Recognition of a helical surface of acylphosphatase by an antibody Fv

The surface covered by this antibody Fv lies mainly on two helical stretches of an acylphosphatase from Alphaproteobacteria. One presents tryptophan, histidine, glutamine and leucine side chains. The other offers a small aliphatic patch beside a lysine and a glutamate, and loops add a glycine and an arginine. All structures and changes in binding described here come from computation, not from measurement.

Target sequence: MTAHRTAHVLIHGRVQGVSFRAWTQHQAQLHGLKGWVRNRRDGTVEAVFSGPEDLVKVMLKACHEGPGGSRVEKVEILDQGDPDHDFSSRFEIRETA

Starting design: VH: QVQLQESGPGLVKPSETLSLTCTVSGFSVSSSQLHWVRQAPGKGLEWLGVILKDGETFYNTPFTSRLTISVDTSKNQFSLKLSSVTAADTAVYYCARLVGMALAHWGQGTLVTVSS VL: EIVLTQSPDFQSVTPKEKVTITCRASQSVSELLHWYQQKPDQSPKLLIKHATTLESGIPSRFSGSGSGTDFTLTINSLEAEDAATYYCQQLFNLPLTFGQGTKLEIK

Structure prediction before any mutation:
Amino acid sequence: MTAHRTAHVLIHGRVQGVSFRAWTQHQAQLHGLKGWVRNRRDGTVEAVFSGPEDLVKVMLKACHEGPGGSRVEKVEILDQGDPDHDFSSRFEIRETA
Amino acid sequence: QVQLQESGPGLVKPSETLSLTCTVSGFSVSSSQLHWVRQAPGKGLEWLGVILKDGETFYNTPFTSRLTISVDTSKNQFSLKLSSVTAADTAVYYCARLVGMALAHWGQGTLVTVSS
Amino acid sequence: EIVLTQSPDFQSVTPKEKVTITCRASQSVSELLHWYQQKPDQSPKLLIKHATTLESGIPSRFSGSGSGTDFTLTINSLEAEDAATYYCQQLFNLPLTFGQGTKLEIK
């Protein structure tokens, strides 16, 4: 059974200005995940990961640690969204919202 | 039936460019990412870099000015070029395929000796 | 860059004994740590992925444990063909890095 999932998250803590978005894009691309990441003006990092369920779970675990220089306090799962063709073939860094 | 095979000259002169090819079968170069790893004689494994499915590359820091990894979809091949080589670049060079999140498929390796 | 330090560098071992090899990361790598076996004149072979998951076709005497910074590879009943060099490898951050290796020889 090939389960495919989409996870929508907010990542809280010292997570901006520490290369979090670049790290997220690199990891998602290495694992073949679709989606996007962006900074939020409230200081969080927002991301969507879409792909095989096991790989999405691994990516979420990695986000709890974050790249060197970050201090992740919480990964909040907002949930929702079907894994469909709304995402580009390439994991994106989007504009700050 | 996944297979990776490195090929290229076994001897390269100092200051010249080392050029290797990884020929793959059992999968398409356009659907996979490929890593290059080397191992100096009697030493450990050293990651060189990766080319992603979209053609983006990432190189290990010591190699950023000398290393080029590329893909030729018409030949189903990946390539490595390392410029300005010295004796320190003597190693067995491997291409390796990431499956899931691990380097699961490796070529047999090819020894490149840098010598006058 | 994340440094992986293996222990021991070398161990002479007796068949049927339990062998443990450790890998310590300079910062957390979550569960994104893998183990490889390399026999002389051969390419590396994936043994364990994500710290604990045995790769298909690998004998059940091999196991892995740990997360974060401290990881262990265990061979529960060593066999002669297990004489090899073992490497841990992290895929948590670029550049990807390997431990320095642990060589096991048969007494």

Numbering runs sequentially along each chain and follows no antibody scheme. Binder residues carry the label VH or VL, and unlabelled residues belong to the target. Each variant is made from the incumbent, the best design so far, and is compared with it.

Carrying VL H50I, the Fv is predicted to be a stronger binder than the starting design. VL His50, in CDR-L2, only grazes Val58, whereas the isoleucine packs against it. A branched hydrocarbon is a natural partner for valine, and the closer nonpolar contact plausibly accounts for the gain. This variant becomes the incumbent.

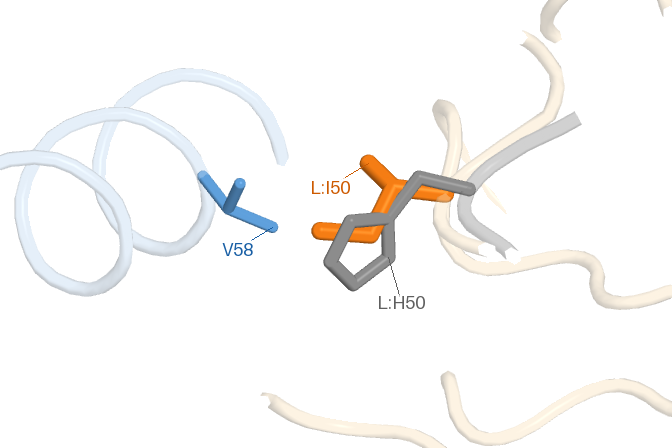
VL H50I beside Val58, with the old side chain in gray, the new one in orange and the target in blue. Dashes in these pictures mark polar contacts in a single prediction; the text follows the consensus of the predictions, so the two can differ.

Predicted affinity after VH F58T and VL S30Y is greatly reduced. In the incumbent, VH Phe58 of CDR-H2 rests against His26, and VL Ser30 of CDR-L1 lightly brushes Lys61, Ala62 and Glu65. The variant has no reliably modelled complex, so its contacts are unknown. Losing an aromatic contact, crowding the helix with tyrosine, or both could be responsible.

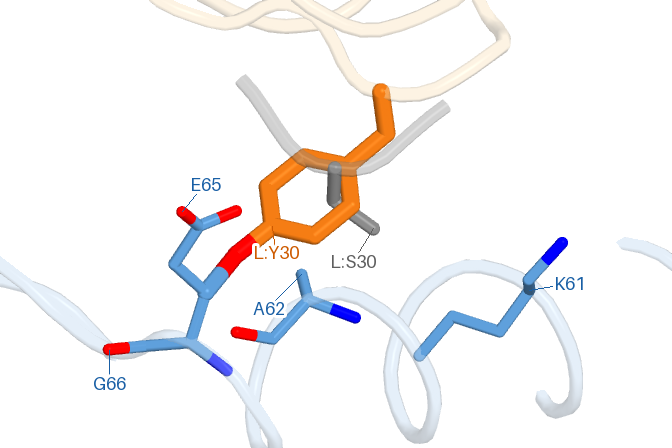
VL S30Y with Lys61, Ala62, Glu65 and Gly66 of the target.

For VL S30F with VL I50L, the computed verdict on binding is strongly unfavorable. Phenylalanine puts a large ring where the serine just reaches the target, while leucine moves the branch point of the side chain that meets Val58. No dependable binding geometry emerges, and the pair does not separate the cost of added bulk from that of altered shape.

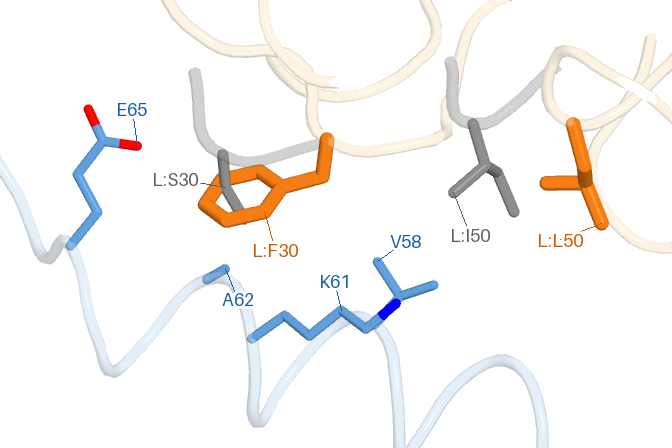
VL S30F and VL I50L with Val58, Lys61, Ala62 and Glu65.

Against the incumbent, the variant with VL S30D and VL F92N is predicted to bind far worse. VL Phe92, in CDR-L3, spans both helices: it packs against Trp23, Ala62, Glu65 and Gly66, and its backbone hydrogen-bonds to Trp23 and Gln27. Asparagine is unlikely to replace that broad nonpolar face, and the aspartate may be repelled by Glu65. Both explanations are inferences, since the variant cannot be placed with confidence.

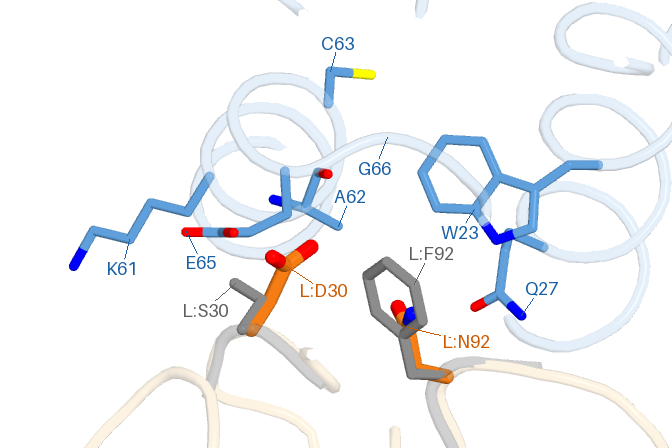
VL F92N and VL S30D laid onto the earlier design's pose, among target residues including Trp23, Gln27, Ala62 and Glu65.

For binding to the target, VH Q33V is predicted to be inconsequential. VH Gln33, in CDR-H1, touches Leu30 and hydrogen-bonds to its backbone. Valine keeps the packing and gives up the bond. Elsewhere, VH Leu98 comes against Leu30 and the backbone of VH Gly100 gains a hydrogen bond to His31, which may offset the loss. The incumbent keeps its glutamine.

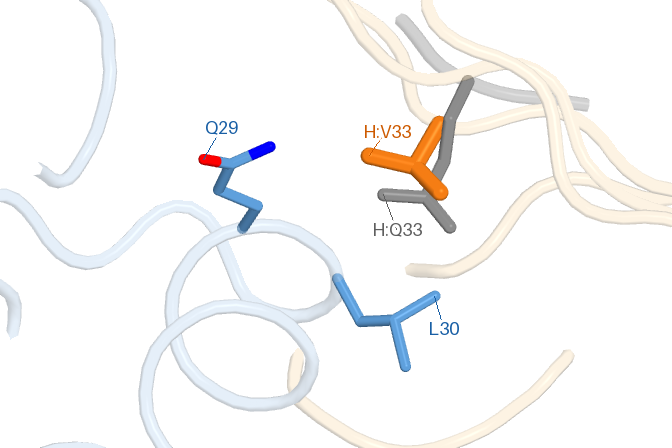
VH Q33V beside Gln29 and Leu30.

If the binder takes on VH M101E and VL L94Y, its engagement with the target is expected to be severely impaired. VH Met101, in CDR-H3, lies across His31, Leu55 and Val58, and VL Leu94, in CDR-L3, contacts His26. Burying a carboxylate on the largely nonpolar patch would be costly, and tyrosine may fit poorly beside His26. With no trustworthy model of the complex, neither mutation can be singled out.

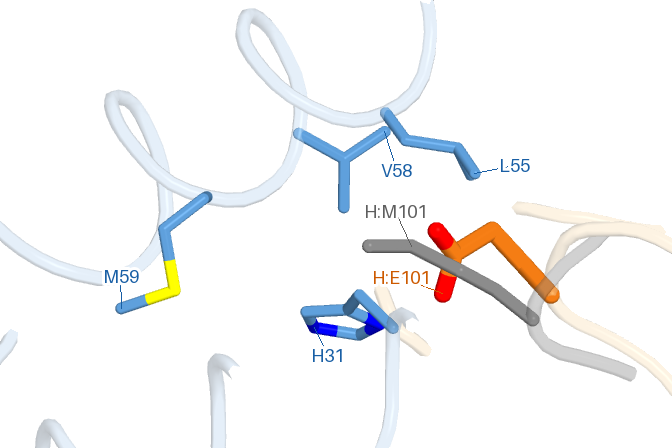
VH M101E with His31, Leu55, Val58 and Met59.

Carrying VH M101I and VL S30E, the binder is predicted to be much weaker than the incumbent. Isoleucine preserves the hydrophobic character of VH Met101 but has less reach across His31, Leu55 and Val58. Glutamate adds both length and negative charge near Glu65. The bound arrangement is uncertain, and either change could contribute.

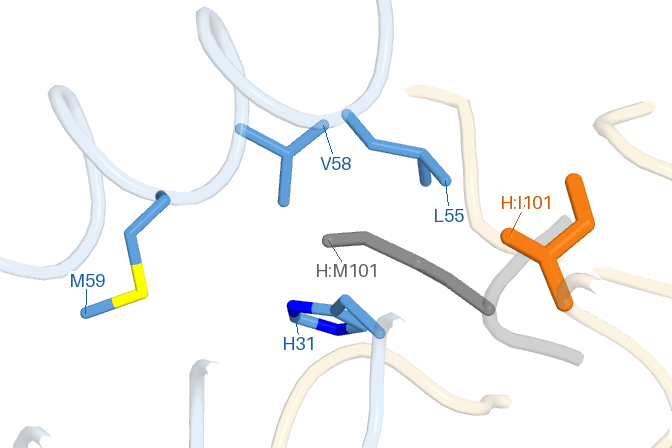
VH M101I with His31, Leu55, Val58 and Met59.

Modelled affinity after VL L91M is improved. VL Leu91, in CDR-L3, packs against His31 in the incumbent. With methionine that contact disappears, and the residue's backbone forms a hydrogen bond to Gln27. Because the bond comes from the main chain, the side chain presumably acts indirectly, perhaps by letting the loop settle differently once its branch is gone. The mutation joins VL H50I in the incumbent.

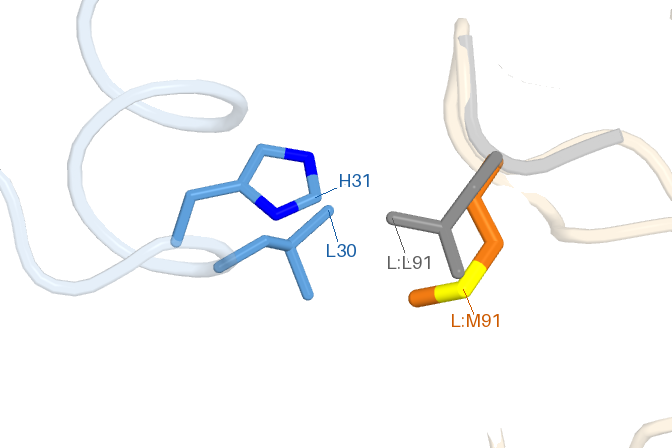
VL L91M beside Leu30 and His31.

On VL S30H, the predicted verdict is strongly unfavorable. The serine sits against Ala62 in the present incumbent, and with histidine no credible bound structure is found. Here the mutation stands alone, so a change at this position is enough to cause a large loss. The simplest reading is that there is too little room beside the helix for a ring.

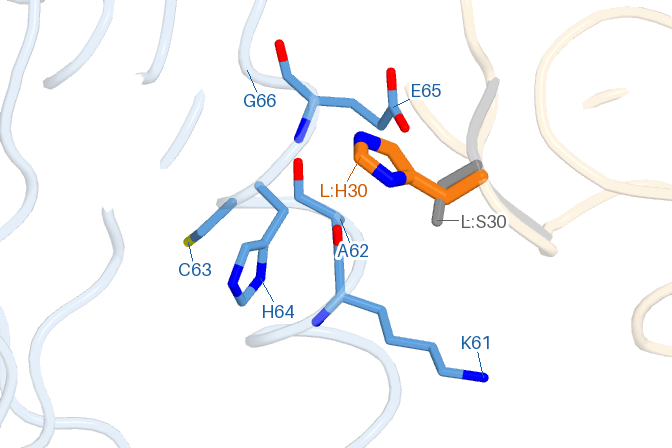
VL S30H laid onto the earlier design's pose, beside the target segment from Lys61 to Gly66.

Compared with the incumbent, the variant with VH E56Y and VH M101V is computed to bind better. In CDR-H2, the hydrogen bond from VH Glu56 to Gln29 gives way to tyrosine packing against Arg90, a pairing suited to the flat face of an aromatic ring. Valine at VH 101 retains the contact with Val58 but lets go of His31 and Leu55. The tyrosine may supply the gain while the valine is merely tolerated, but neither is tested alone. Both pass into the new incumbent.

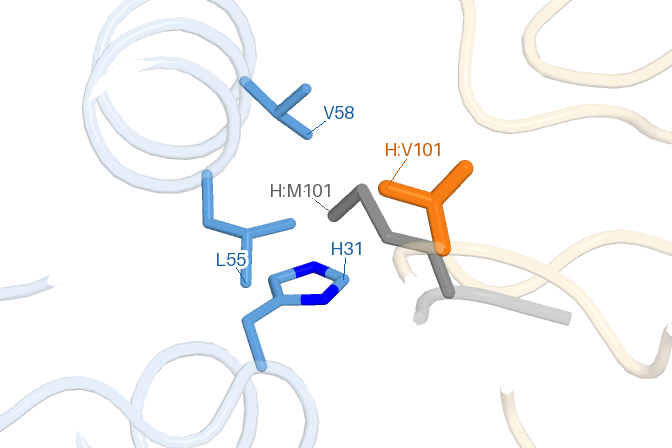
VH M101V with His31, Leu55 and Val58.

For predicted binding, VL L94F makes little difference. Phenylalanine lies against His26 and Leu30, just as the leucine does. The site appears to accept a larger hydrophobic group without rewarding it, and the incumbent stands.

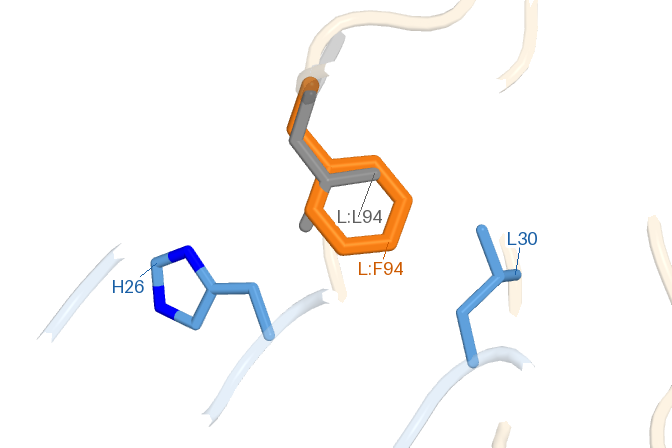
VL L94F beside His26 and Leu30.

If the binder takes on VL L94I, its hold on the target is expected to be preserved. Isoleucine also reaches both His26 and Leu30, which suggests that nonpolar contact matters more here than the position of the branch. Leucine is retained.

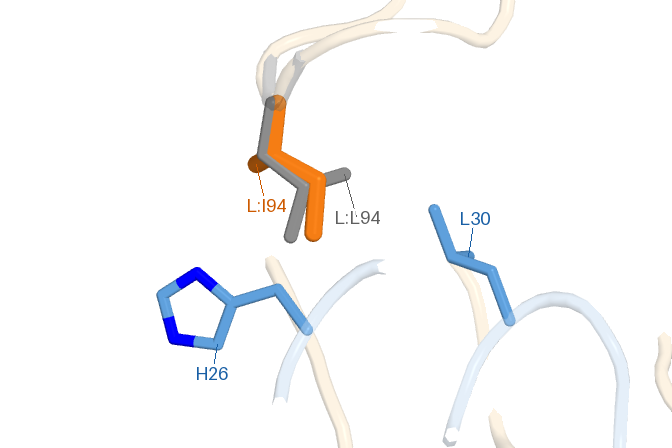
VL L94I beside His26 and Leu30.

With VL S30Y and VL E31D, the Fv is predicted to be a far weaker binder than the incumbent. Before the change, VL Ser30 packs against Glu65, while its neighbor VL Glu31 lies along Lys61 and forms a salt bridge with it. Aspartate keeps the charge but may be too short for that pairing, and tyrosine may crowd the helix. The modelling yields no reliable complex in which to check either idea.

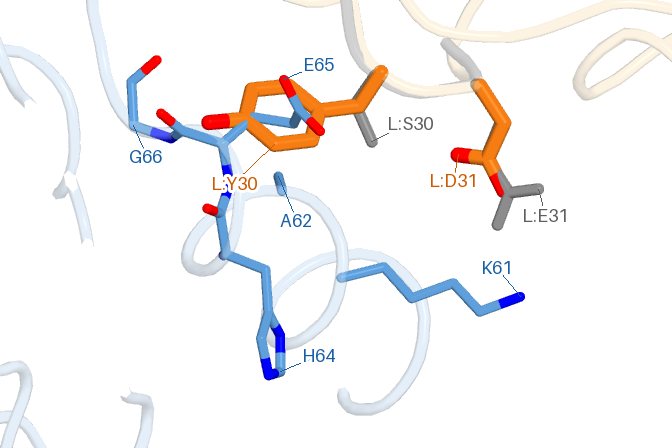
VL S30Y and VL E31D laid onto the earlier design's pose, with Lys61, Ala62, His64, Glu65 and Gly66.

Computed affinity after VH L52N is reduced. VH Leu52, in CDR-H2, packs against Gln29, whereas asparagine hydrogen-bonds to that residue's backbone. On the other chain, the backbone bond from VL Met91 to Gln27 is lost. A new hydrogen bond must pay for stripping water from its partners, and this one apparently does not make up for the contacts surrendered.

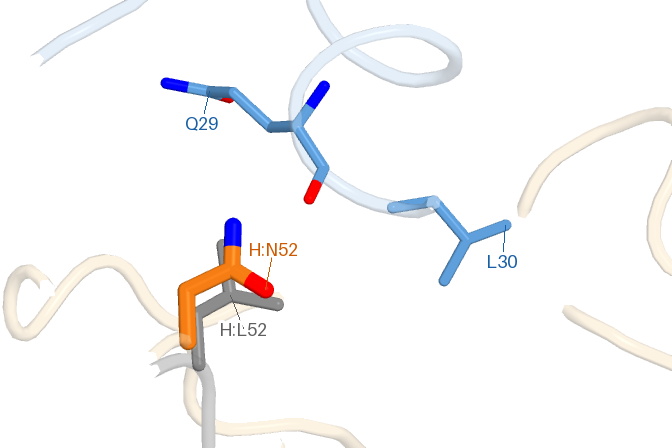
VH L52N beside Gln29 and Leu30.

For VL L94Q, the modelled verdict on binding is unfavorable. Leucine covers both His26 and Leu30, but glutamine leaves the histidine and only skims Leu30. VL Met91 picks up a contact with Leu30, seemingly too little to compensate. Taken with the phenylalanine and isoleucine variants, this points to a preference for a hydrophobic side chain at VL 94.

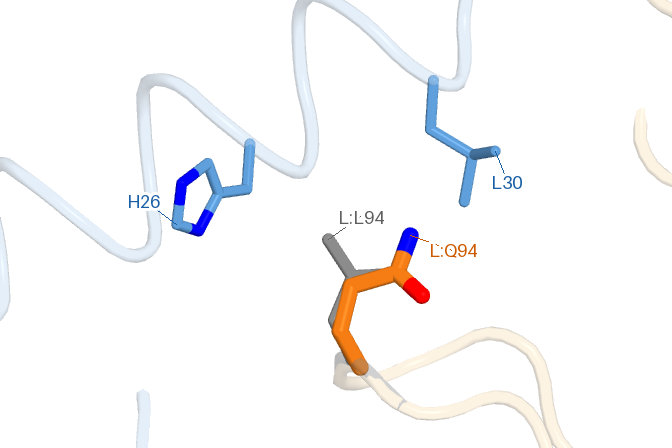
VL L94Q beside His26 and Leu30.

Against the current incumbent, VL S30H is predicted to bind far worse. The serine now rests on Glu65, and replacing it with histidine again leaves the complex without a well-defined geometry. The two VH mutations adopted since the earlier histidine variant evidently do not relax the constraint.

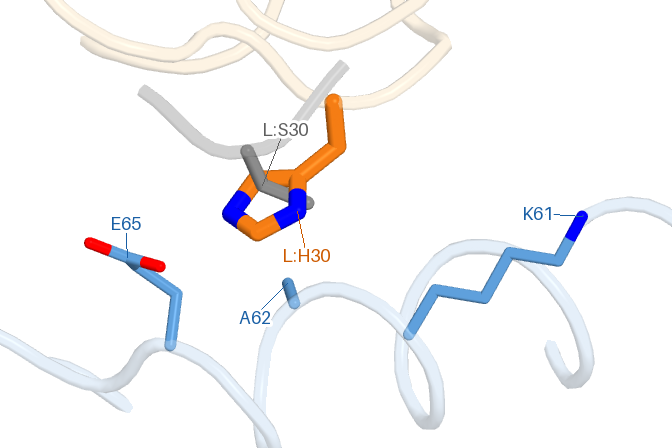
VL S30H with Lys61, Ala62 and Glu65.

For binding to the target, VL S30K is computed to be very harmful. Lysine might seem a good partner for Glu65, which the serine contacts, but it is long and would also bring positive charge near Lys61. No convincing bound model results. Since aromatic, acidic and basic replacements all accompany large losses, size is a likelier common cause than charge, although only histidine and lysine are tested in isolation.

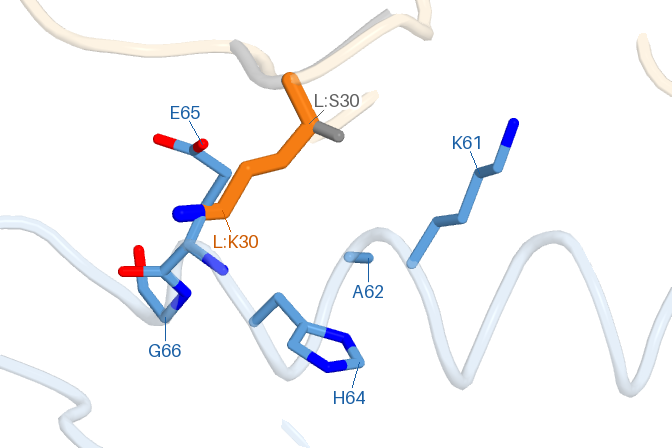
VL S30K laid onto the earlier design's pose, with Lys61, Ala62, His64, Glu65 and Gly66.

The best design overall combines VL H50I, VL L91M, VH E56Y and VH M101V. It is predicted to bind far better than the starting design, and its interface is modelled with confidence.

Final design: VH: QVQLQESGPGLVKPSETLSLTCTVSGFSVSSSQLHWVRQAPGKGLEWLGVILKDGYTFYNTPFTSRLTISVDTSKNQFSLKLSSVTAADTAVYYCARLVGVALAHWGQGTLVTVSS VL: EIVLTQSPDFQSVTPKEKVTITCRASQSVSELLHWYQQKPDQSPKLLIKIATTLESGIPSRFSGSGSGTDFTLTINSLEAEDAATYYCQQMFNLPLTFGQGTKLEIK

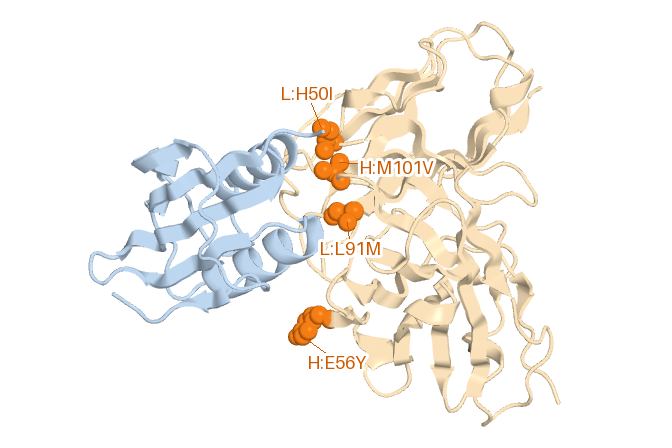
The whole final complex, with the target in pale blue, the binder in pale orange and the side chains that differ from the start as orange spheres.

On this target, the predictions favor hydrophobic packing supported by well-placed polar contacts. The aromatic VL Phe92 bridges the helices, and its backbone, together with that of VL Met91, engages Gln27. Val58 suits aliphatic partners: isoleucine is preferred to histidine at VL 50, though in the final model the direct packing comes from VL Leu32 and VH Val101. His26 and Leu30 accept leucine, isoleucine or phenylalanine at VL 94. In CDR-H2, the favored design sets VH Leu52 on Gln29, VH Phe58 on His26 and VH Tyr56 on Arg90.

That design also keeps salt bridges from VH Asp54 to Arg90 and from VL Glu31 to Lys61, and a hydrogen bond from VL Ser28 to Glu65, though their separate worth is untested. VH 33 can be glutamine or valine. The predictions disfavor polar amides in place of the leucines at VH 52 and VL 94. On the weaker evidence of paired mutations, they also caution against removing the rings at VL 92 and VH 58 or placing an acid at VH 101. Most consistently, they favor keeping the small serine at VL 30, where every variant with a larger residue fares far worse.